A minibinder for a HEPN domain-containing protein

The surface covered here belongs to a HEPN domain-containing protein from Pseudomonadota. It consists of helices and adjoining loops, with leucines, alanines and a phenylalanine lying among charged side chains. All structures and binding effects below come from computation, not experiment.

Target: MTPALEEAHRLLRLALRDQDTFDLLRPLPKASVAALGFHAQQAIEKALKAVCVRRSMEVRRTHDLAALAHALLEDGVALPVSVDEFRTLNPFAVEYRYDDEIASSMTREDLDGLLSPVLSWAKQQLES

Starting binder: DRDELRAELYRAIYASGEIFDEDIVDFLEREADIIIDEGPDSEEIIEQIIANFRDDRDDFYRRQ

Predicted structure:
Amino acid sequence: MTPALEEAHRLLRLALRDQDTFDLLRPLPKASVAALGFHAQQAIEKALKAVCVRRSMEVRRTHDLAALAHALLEDGVALPVSVDEFRTLNPFAVEYRYDDEIASSMTREDLDGLLSPVLSWAKQQLES
Amino acid sequence: DRDELRAELYRAIYASGEIFDEDIVDFLEREADIIIDEGPDSEEIIEQIIANFRDDRDDFYRRQ
């Protein structure tokens, strides 16, 4: 296994751990959408970076999911959801404040609706 | 011991402050209190959350 492939699989493992945390918190009524969104954003960030590394792309230190997604599109990679859908998660890790109004329109189902297909897509990208 | 788990969770979140904005860290500390005080009785769930924060911090310092 090449060093790039090894690093990509390491990032995917870390993404899956954030997904596991999301899944553990999701049934807790008192866990906020902001907390769930944070872990969904982190999981997707690591998954996007894993695919970038798999493709030998330069990976910048960023929490901006739309920027990562755009870079993949420019490299010819088909995405599981749109760049705008990735952008909806940015506030959870970039601009979050004490109130939850930035994330108030998203539900736990909305978050999982992005998280699950992106993680599945990343697994497929690394297996091929 | 749940008090010991609370202290470990705070330390793990605080250590992540170099990779996240201070506002994000403050928010996570509040959610940690809710999870510890009002969440599941299972210490295994809390331990998994702690481990995830520690892995995030270690990964940040591993990438140069």

Each step mutates the baseline, meaning the best design so far. The starting binder, our first baseline, cannot be placed reliably on the target.

1. With Phe20Ile, Phe27Leu, Asp55Phe and Arg62Gln, the binder is predicted to hold the target less firmly. Neither version has a trustworthy position, so contacts cannot explain the difference. The baseline stays.

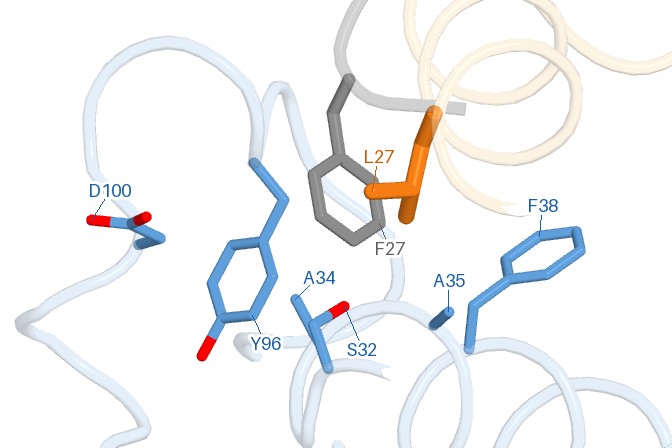
Phe27Leu near target Ala34, Phe38 and Tyr96, with the old side chain gray, the new one orange and target residues blue. Each close-up shows one of several predicted models, with close polar atoms joined by dashes; only those that persist from model to model count as bonds in the text.

2. The Asn52His, Asp56Lys and Arg62Tyr variant is expected to bind less tightly than the baseline. Its placement is also uncertain, leaving no structural explanation, and it is dropped.

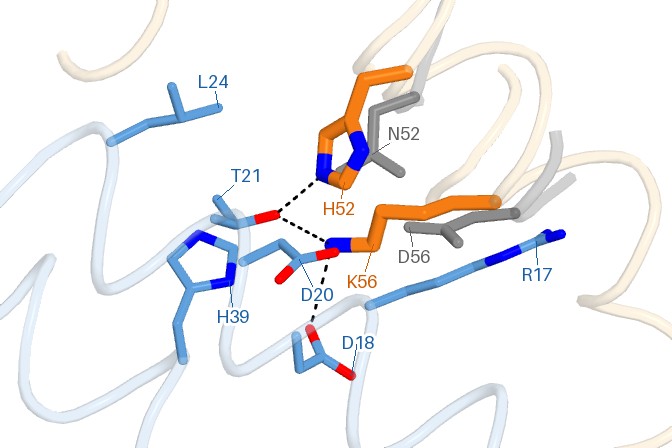
Asn52His and Asp56Lys near target Arg17, Asp18 and Thr21, with the old binder laid onto the new pose.

3. Introduced together, Asp41Ala and Asp59His improve the predicted affinity. A credible complex now appears: in the binder's third helix, Ala41 grazes target Leu28, and His59 rests against target Leu11 and Lys46. Shedding negative charge and offering a ring to the leucine may both help. This becomes the baseline.

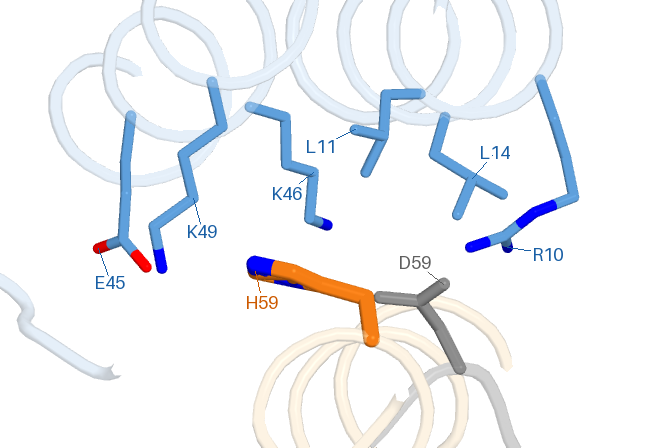
Asp59His beside target Leu11, Leu14 and Lys46.

4. Think of Pro40Leu with His59Phe as a predicted downgrade. Baseline Pro40 lies against target Leu28, and His59 against Leu11 and Lys46; the variant has no dependable placement. Phenylalanine keeps a ring but lacks histidine's polar nitrogens, which may matter beside a lysine. Neither mutation is kept.

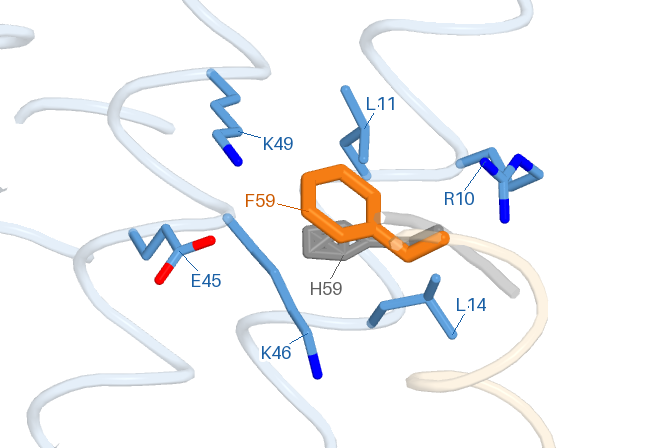
His59Phe near target Leu11 and Lys46.

5. When Phe27Gly, Asn52Gln and Phe53Val are introduced, modelled binding weakens. In the baseline, Phe27 of the second helix meets target Ala34 and Tyr96, Asn52 hydrogen-bonds to target Asp18 and Thr21, and Phe53 leans on target Phe38. Removing both rings and lengthening the amide plausibly explains why the complex becomes uncertain. The baseline stands.

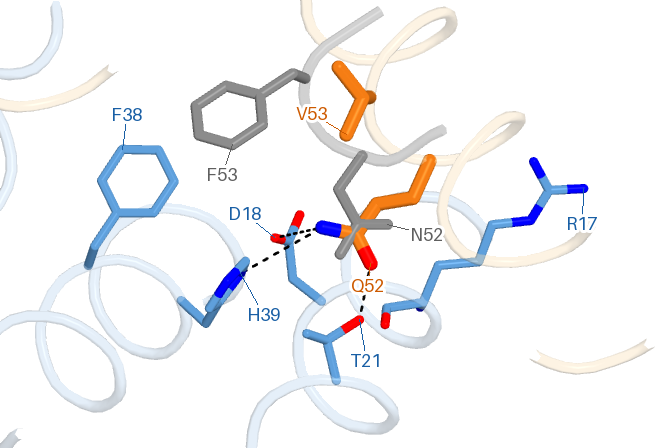
Asn52Gln and Phe53Val near target Asp18, Thr21 and Phe38.

6. On this prediction, Phe27Asn, Glu38Val and His59Pro would make binding weaker. They replace side chains touching target Ala34 and Tyr96, Lys30, and Leu11 and Lys46, respectively, and no clear arrangement survives. Proline may also disturb the third helix, since it lacks a backbone hydrogen-bond donor. We discard the set.

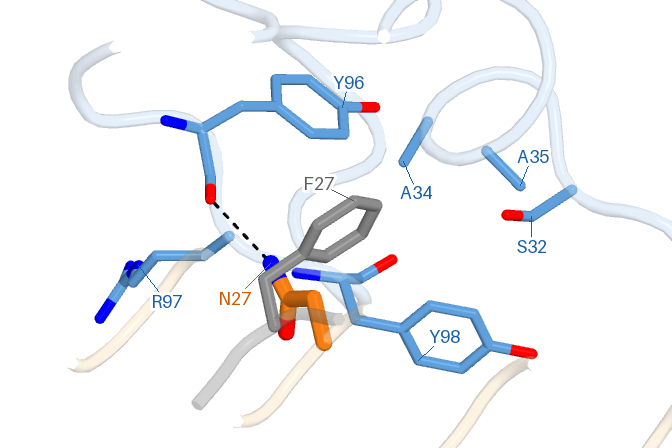
Phe27Asn beside target Ala34 and Tyr96.

7. With Phe20Ile and Phe60Ile, the binder's predicted grip loosens. Baseline Phe20, in a loop, nestles against target Phe38, Gln42, His63 and Ala93, while Phe60 covers target Arg61, Thr62 and His63. Isoleucine is hydrophobic too, but may not replace a broad, flat ring. The variant's position is unresolved, and both phenylalanines stay.

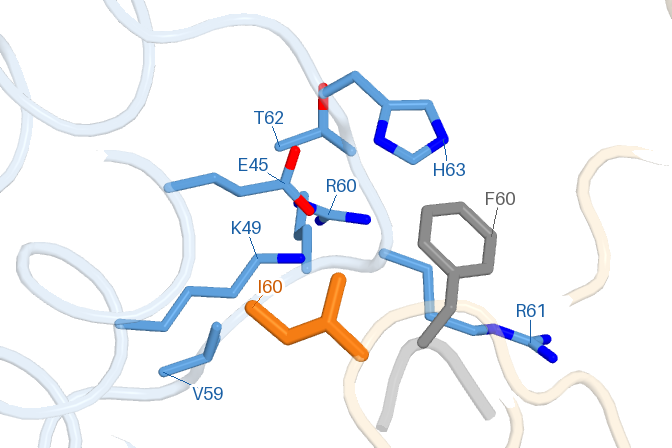
Phe60Ile near target Arg61, Thr62 and His63, with the variant laid onto the earlier design's pose.

8. The Glu31Asp and Asn52Leu variant is computed to bind far less tightly, with no reliable docking. Baseline Glu31 hydrogen-bonds to target Ser32 and touches Ala35; aspartate may fall short. Leucine's side chain cannot make Asn52's hydrogen bonds to target Asp18 and Thr21. The baseline is unchanged.

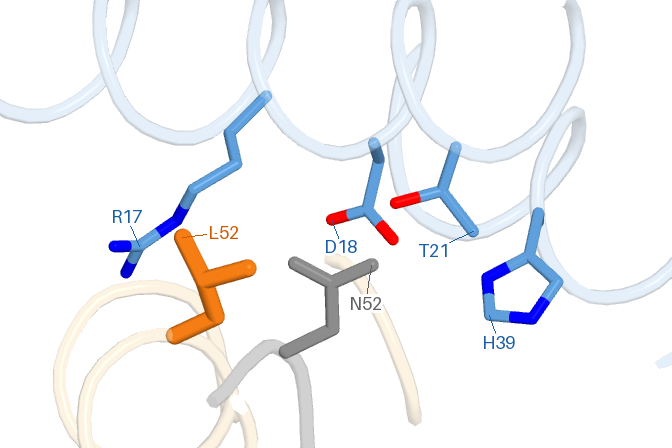
Asn52Leu near target Asp18 and Thr21, with the variant superposed on the earlier design's pose.

9. Introduced into the binder, Phe27Tyr, Asp55Ser and Tyr61Leu sharply reduce the predicted affinity and leave the complex undefined. Serine gives up Asp55's salt bridge to target Arg17 and perhaps its contact with Leu14. Tyrosine's hydroxyl may fit poorly by target Ala34 and Tyr96, whereas binder Tyr61 only brushed target Arg61. None carries forward.

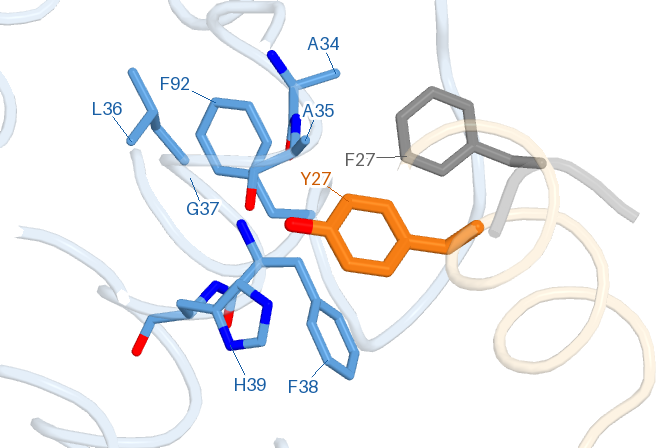
Phe27Tyr near target Ala34 and Phe38, with the variant placed on the earlier design's pose.

10. Think of Ile35Leu, Ser42Ala and Arg63Asn as a predicted upgrade. Leu35 settles against target Leu25, which isoleucine merely skimmed. Asn63 hydrogen-bonds to target Glu7, where arginine had no stable partner; position 42 stays out of contact. Binder His59 also bonds to Glu7, leaving Lys46, and binder Asp23 gains a salt bridge to target Arg97. With credit undivided, all three enter the baseline.

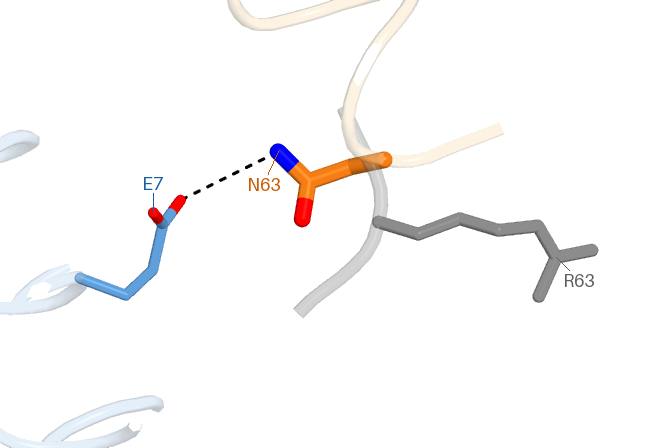
Arg63Asn beside target Glu7.

11. When Phe27Gly, Phe53Met and Asp56Arg are introduced, predicted binding falls steeply and the placement becomes doubtful. The rings that met target Ala34, Tyr96, Tyr98 and Phe38 are gone. Baseline Asp56 sits near the like-charged target Asp18 but forms a salt bridge with Lys46, so arginine probably swaps one repulsion for another. The baseline holds.

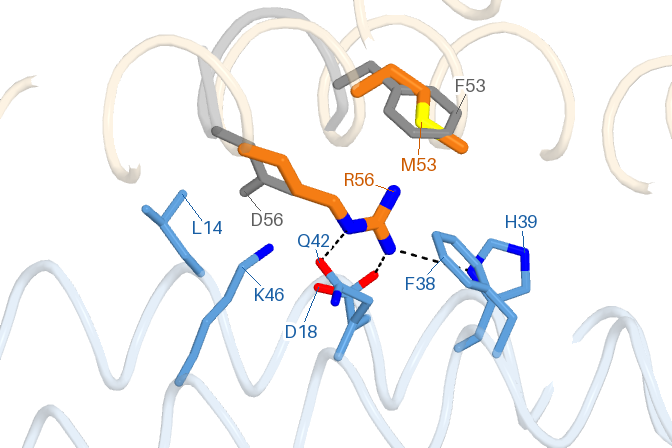
Asp56Arg and Phe53Met near target Asp18, Phe38 and Lys46.

12. On this prediction, Asp21Ser, Leu35Met and Ile45Glu would make binding much weaker, with no settled complex. Baseline Asp21 hardly reaches target Glu95, Leu35 contacts target Leu25, and Ile45 sits against target Leu24, Leu25 and Leu28. Putting a charge among those leucines is a likely cost, though untested alone. The set is rejected.

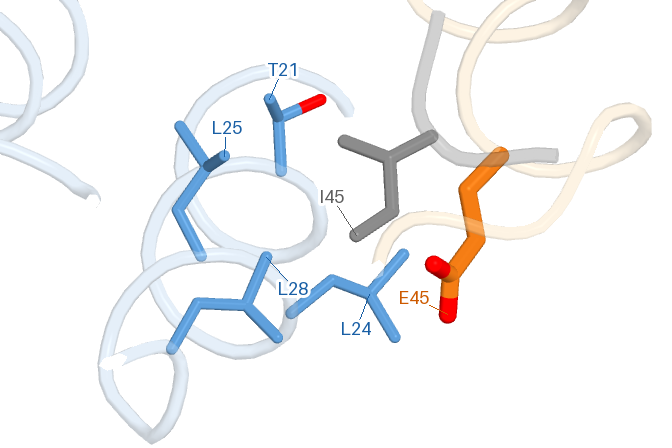
Ile45Glu among target Leu24, Leu25 and Leu28, with the variant laid onto the earlier design's pose.

13. With Asp26Glu, Ile45Ala, Gln48Ala and Asp55Trp, the binder is predicted to hold on more firmly. Ala45 still meets target Leu24 and Leu25. Ala48 trades hydrogen bonds to target Asp20 and Thr21 for a light touch on Thr21 and Leu24. Trp55 lies on target Leu14 and Arg17, without the salt bridge, and position 26 has no lasting contact. The contacts do not clearly explain the gain, though alanines may let the helix sit closer. All four are adopted.

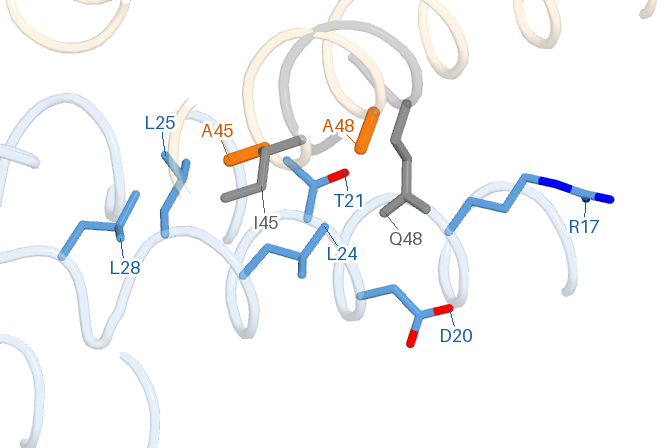
Ile45Ala and Gln48Ala facing target Thr21, Leu24 and Leu25.

14. The Asn52Gln and Phe53Glu variant is expected to bind far less tightly, and cannot be positioned with confidence. Baseline Asn52 hydrogen-bonds to target Asp18, Thr21 and the Arg17 backbone, a network that a longer amide may overshoot. Glutamate puts a charge where Phe53 met target Phe38. We keep the baseline.

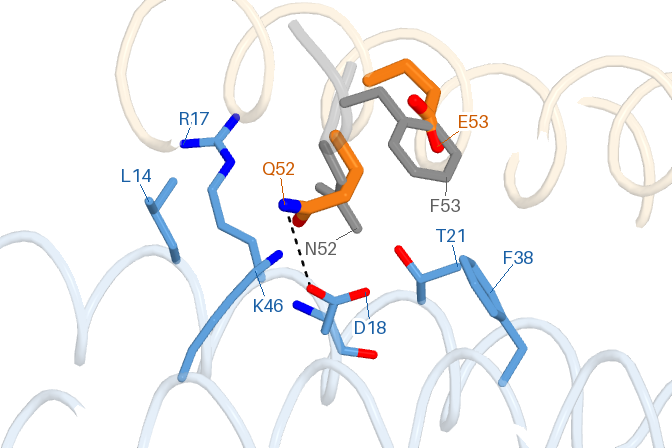
Asn52Gln and Phe53Glu near target Arg17, Asp18, Thr21 and Phe38.

15. Introduced together, Ile24Thr and Tyr61Arg raise the computed affinity. Ile24 touched target Phe38, Ala93 and Tyr96; Thr24 retains Phe38 and hydrogen-bonds to target Arg97. Binder Phe27 now reaches Phe38 too. Position 61 has no persistent contact either way, so threonine is the likelier contributor, though that is unproven. Both join the baseline.

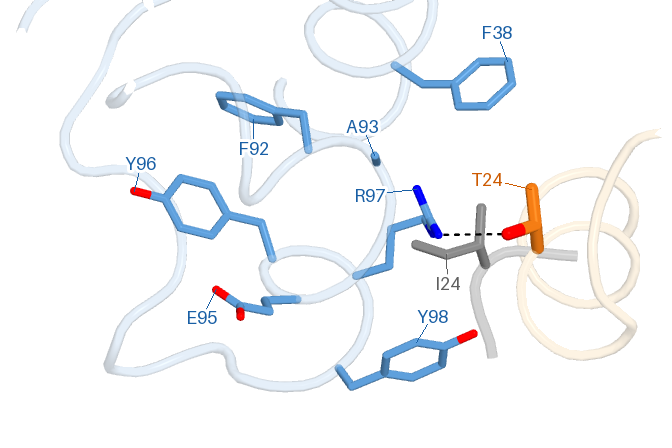
Ile24Thr beside target Phe38 and Arg97.

16. Think of Asp23Glu with Trp55Asp as a predicted improvement. Asp23 lay against target Tyr98, while Glu23 only skims Val94 and Arg97. Restored Asp55 stays against target Arg17 and recovers the salt bridge, suggesting that tryptophan was not essential to step 13. Binder Glu38 also gains contact with target Leu28 and a hydrogen bond to the Lys30 backbone. Both mutations are kept.

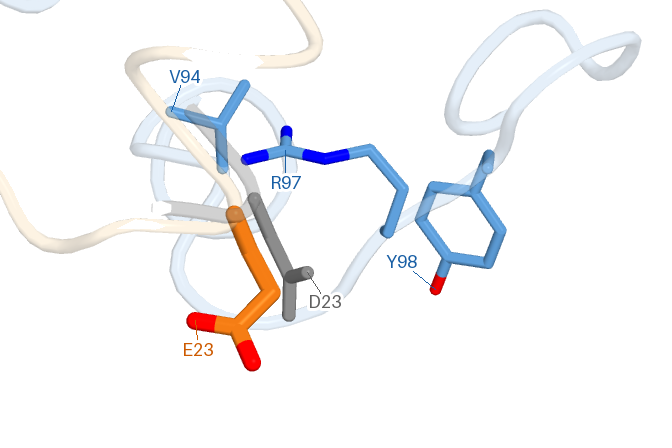
Asp23Glu near target Val94, Arg97 and Tyr98.

The design from step 16 is the best overall, predicted to bind far better than the start and with a confidently modelled interface.

Final binder: DRDELRAELYRAIYASGEIFDEETVEFLEREADILIDEGPAAEEAIEAIIANFRDDRDHFRRNQ

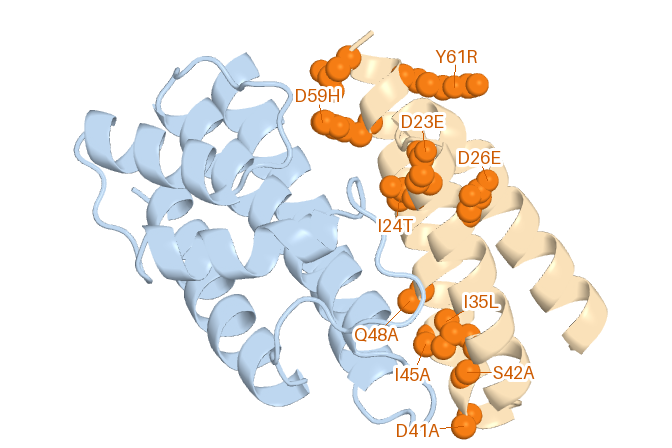
The final complex, with the target pale blue, the binder pale orange and side chains that differ from the start as orange spheres.

What does this target want? Since mutations always came in groups, each preference is an inference. The predictions favor hydrophobic cover for target Phe38, supplied by binder Phe20, Phe27, Leu28 and Phe53. Against target Thr21, Leu24 and Leu25, they favor nonpolar side chains: Leu35, Ala45, Ala48 and Ile49.

Around these patches, they favor polar groups of the appropriate reach: binder Asn52 for target Arg17, Asp18 and Thr21; Asp55 for Arg17; Asp56 for Lys46; Thr24 for Arg97; Glu31 for Ser32; and Glu38 for the Lys30 backbone. Binder His59 combines a hydrogen bond to target Glu7 with packing against Arg10, Leu11 and Leu14.

They disfavor replacing the binder's phenylalanines at 20, 27 and 53, or its Asn52, even with similar residues. Also best avoided, on these predictions, are a negative charge at 45, a positive charge at 56, and phenylalanine or proline at 59.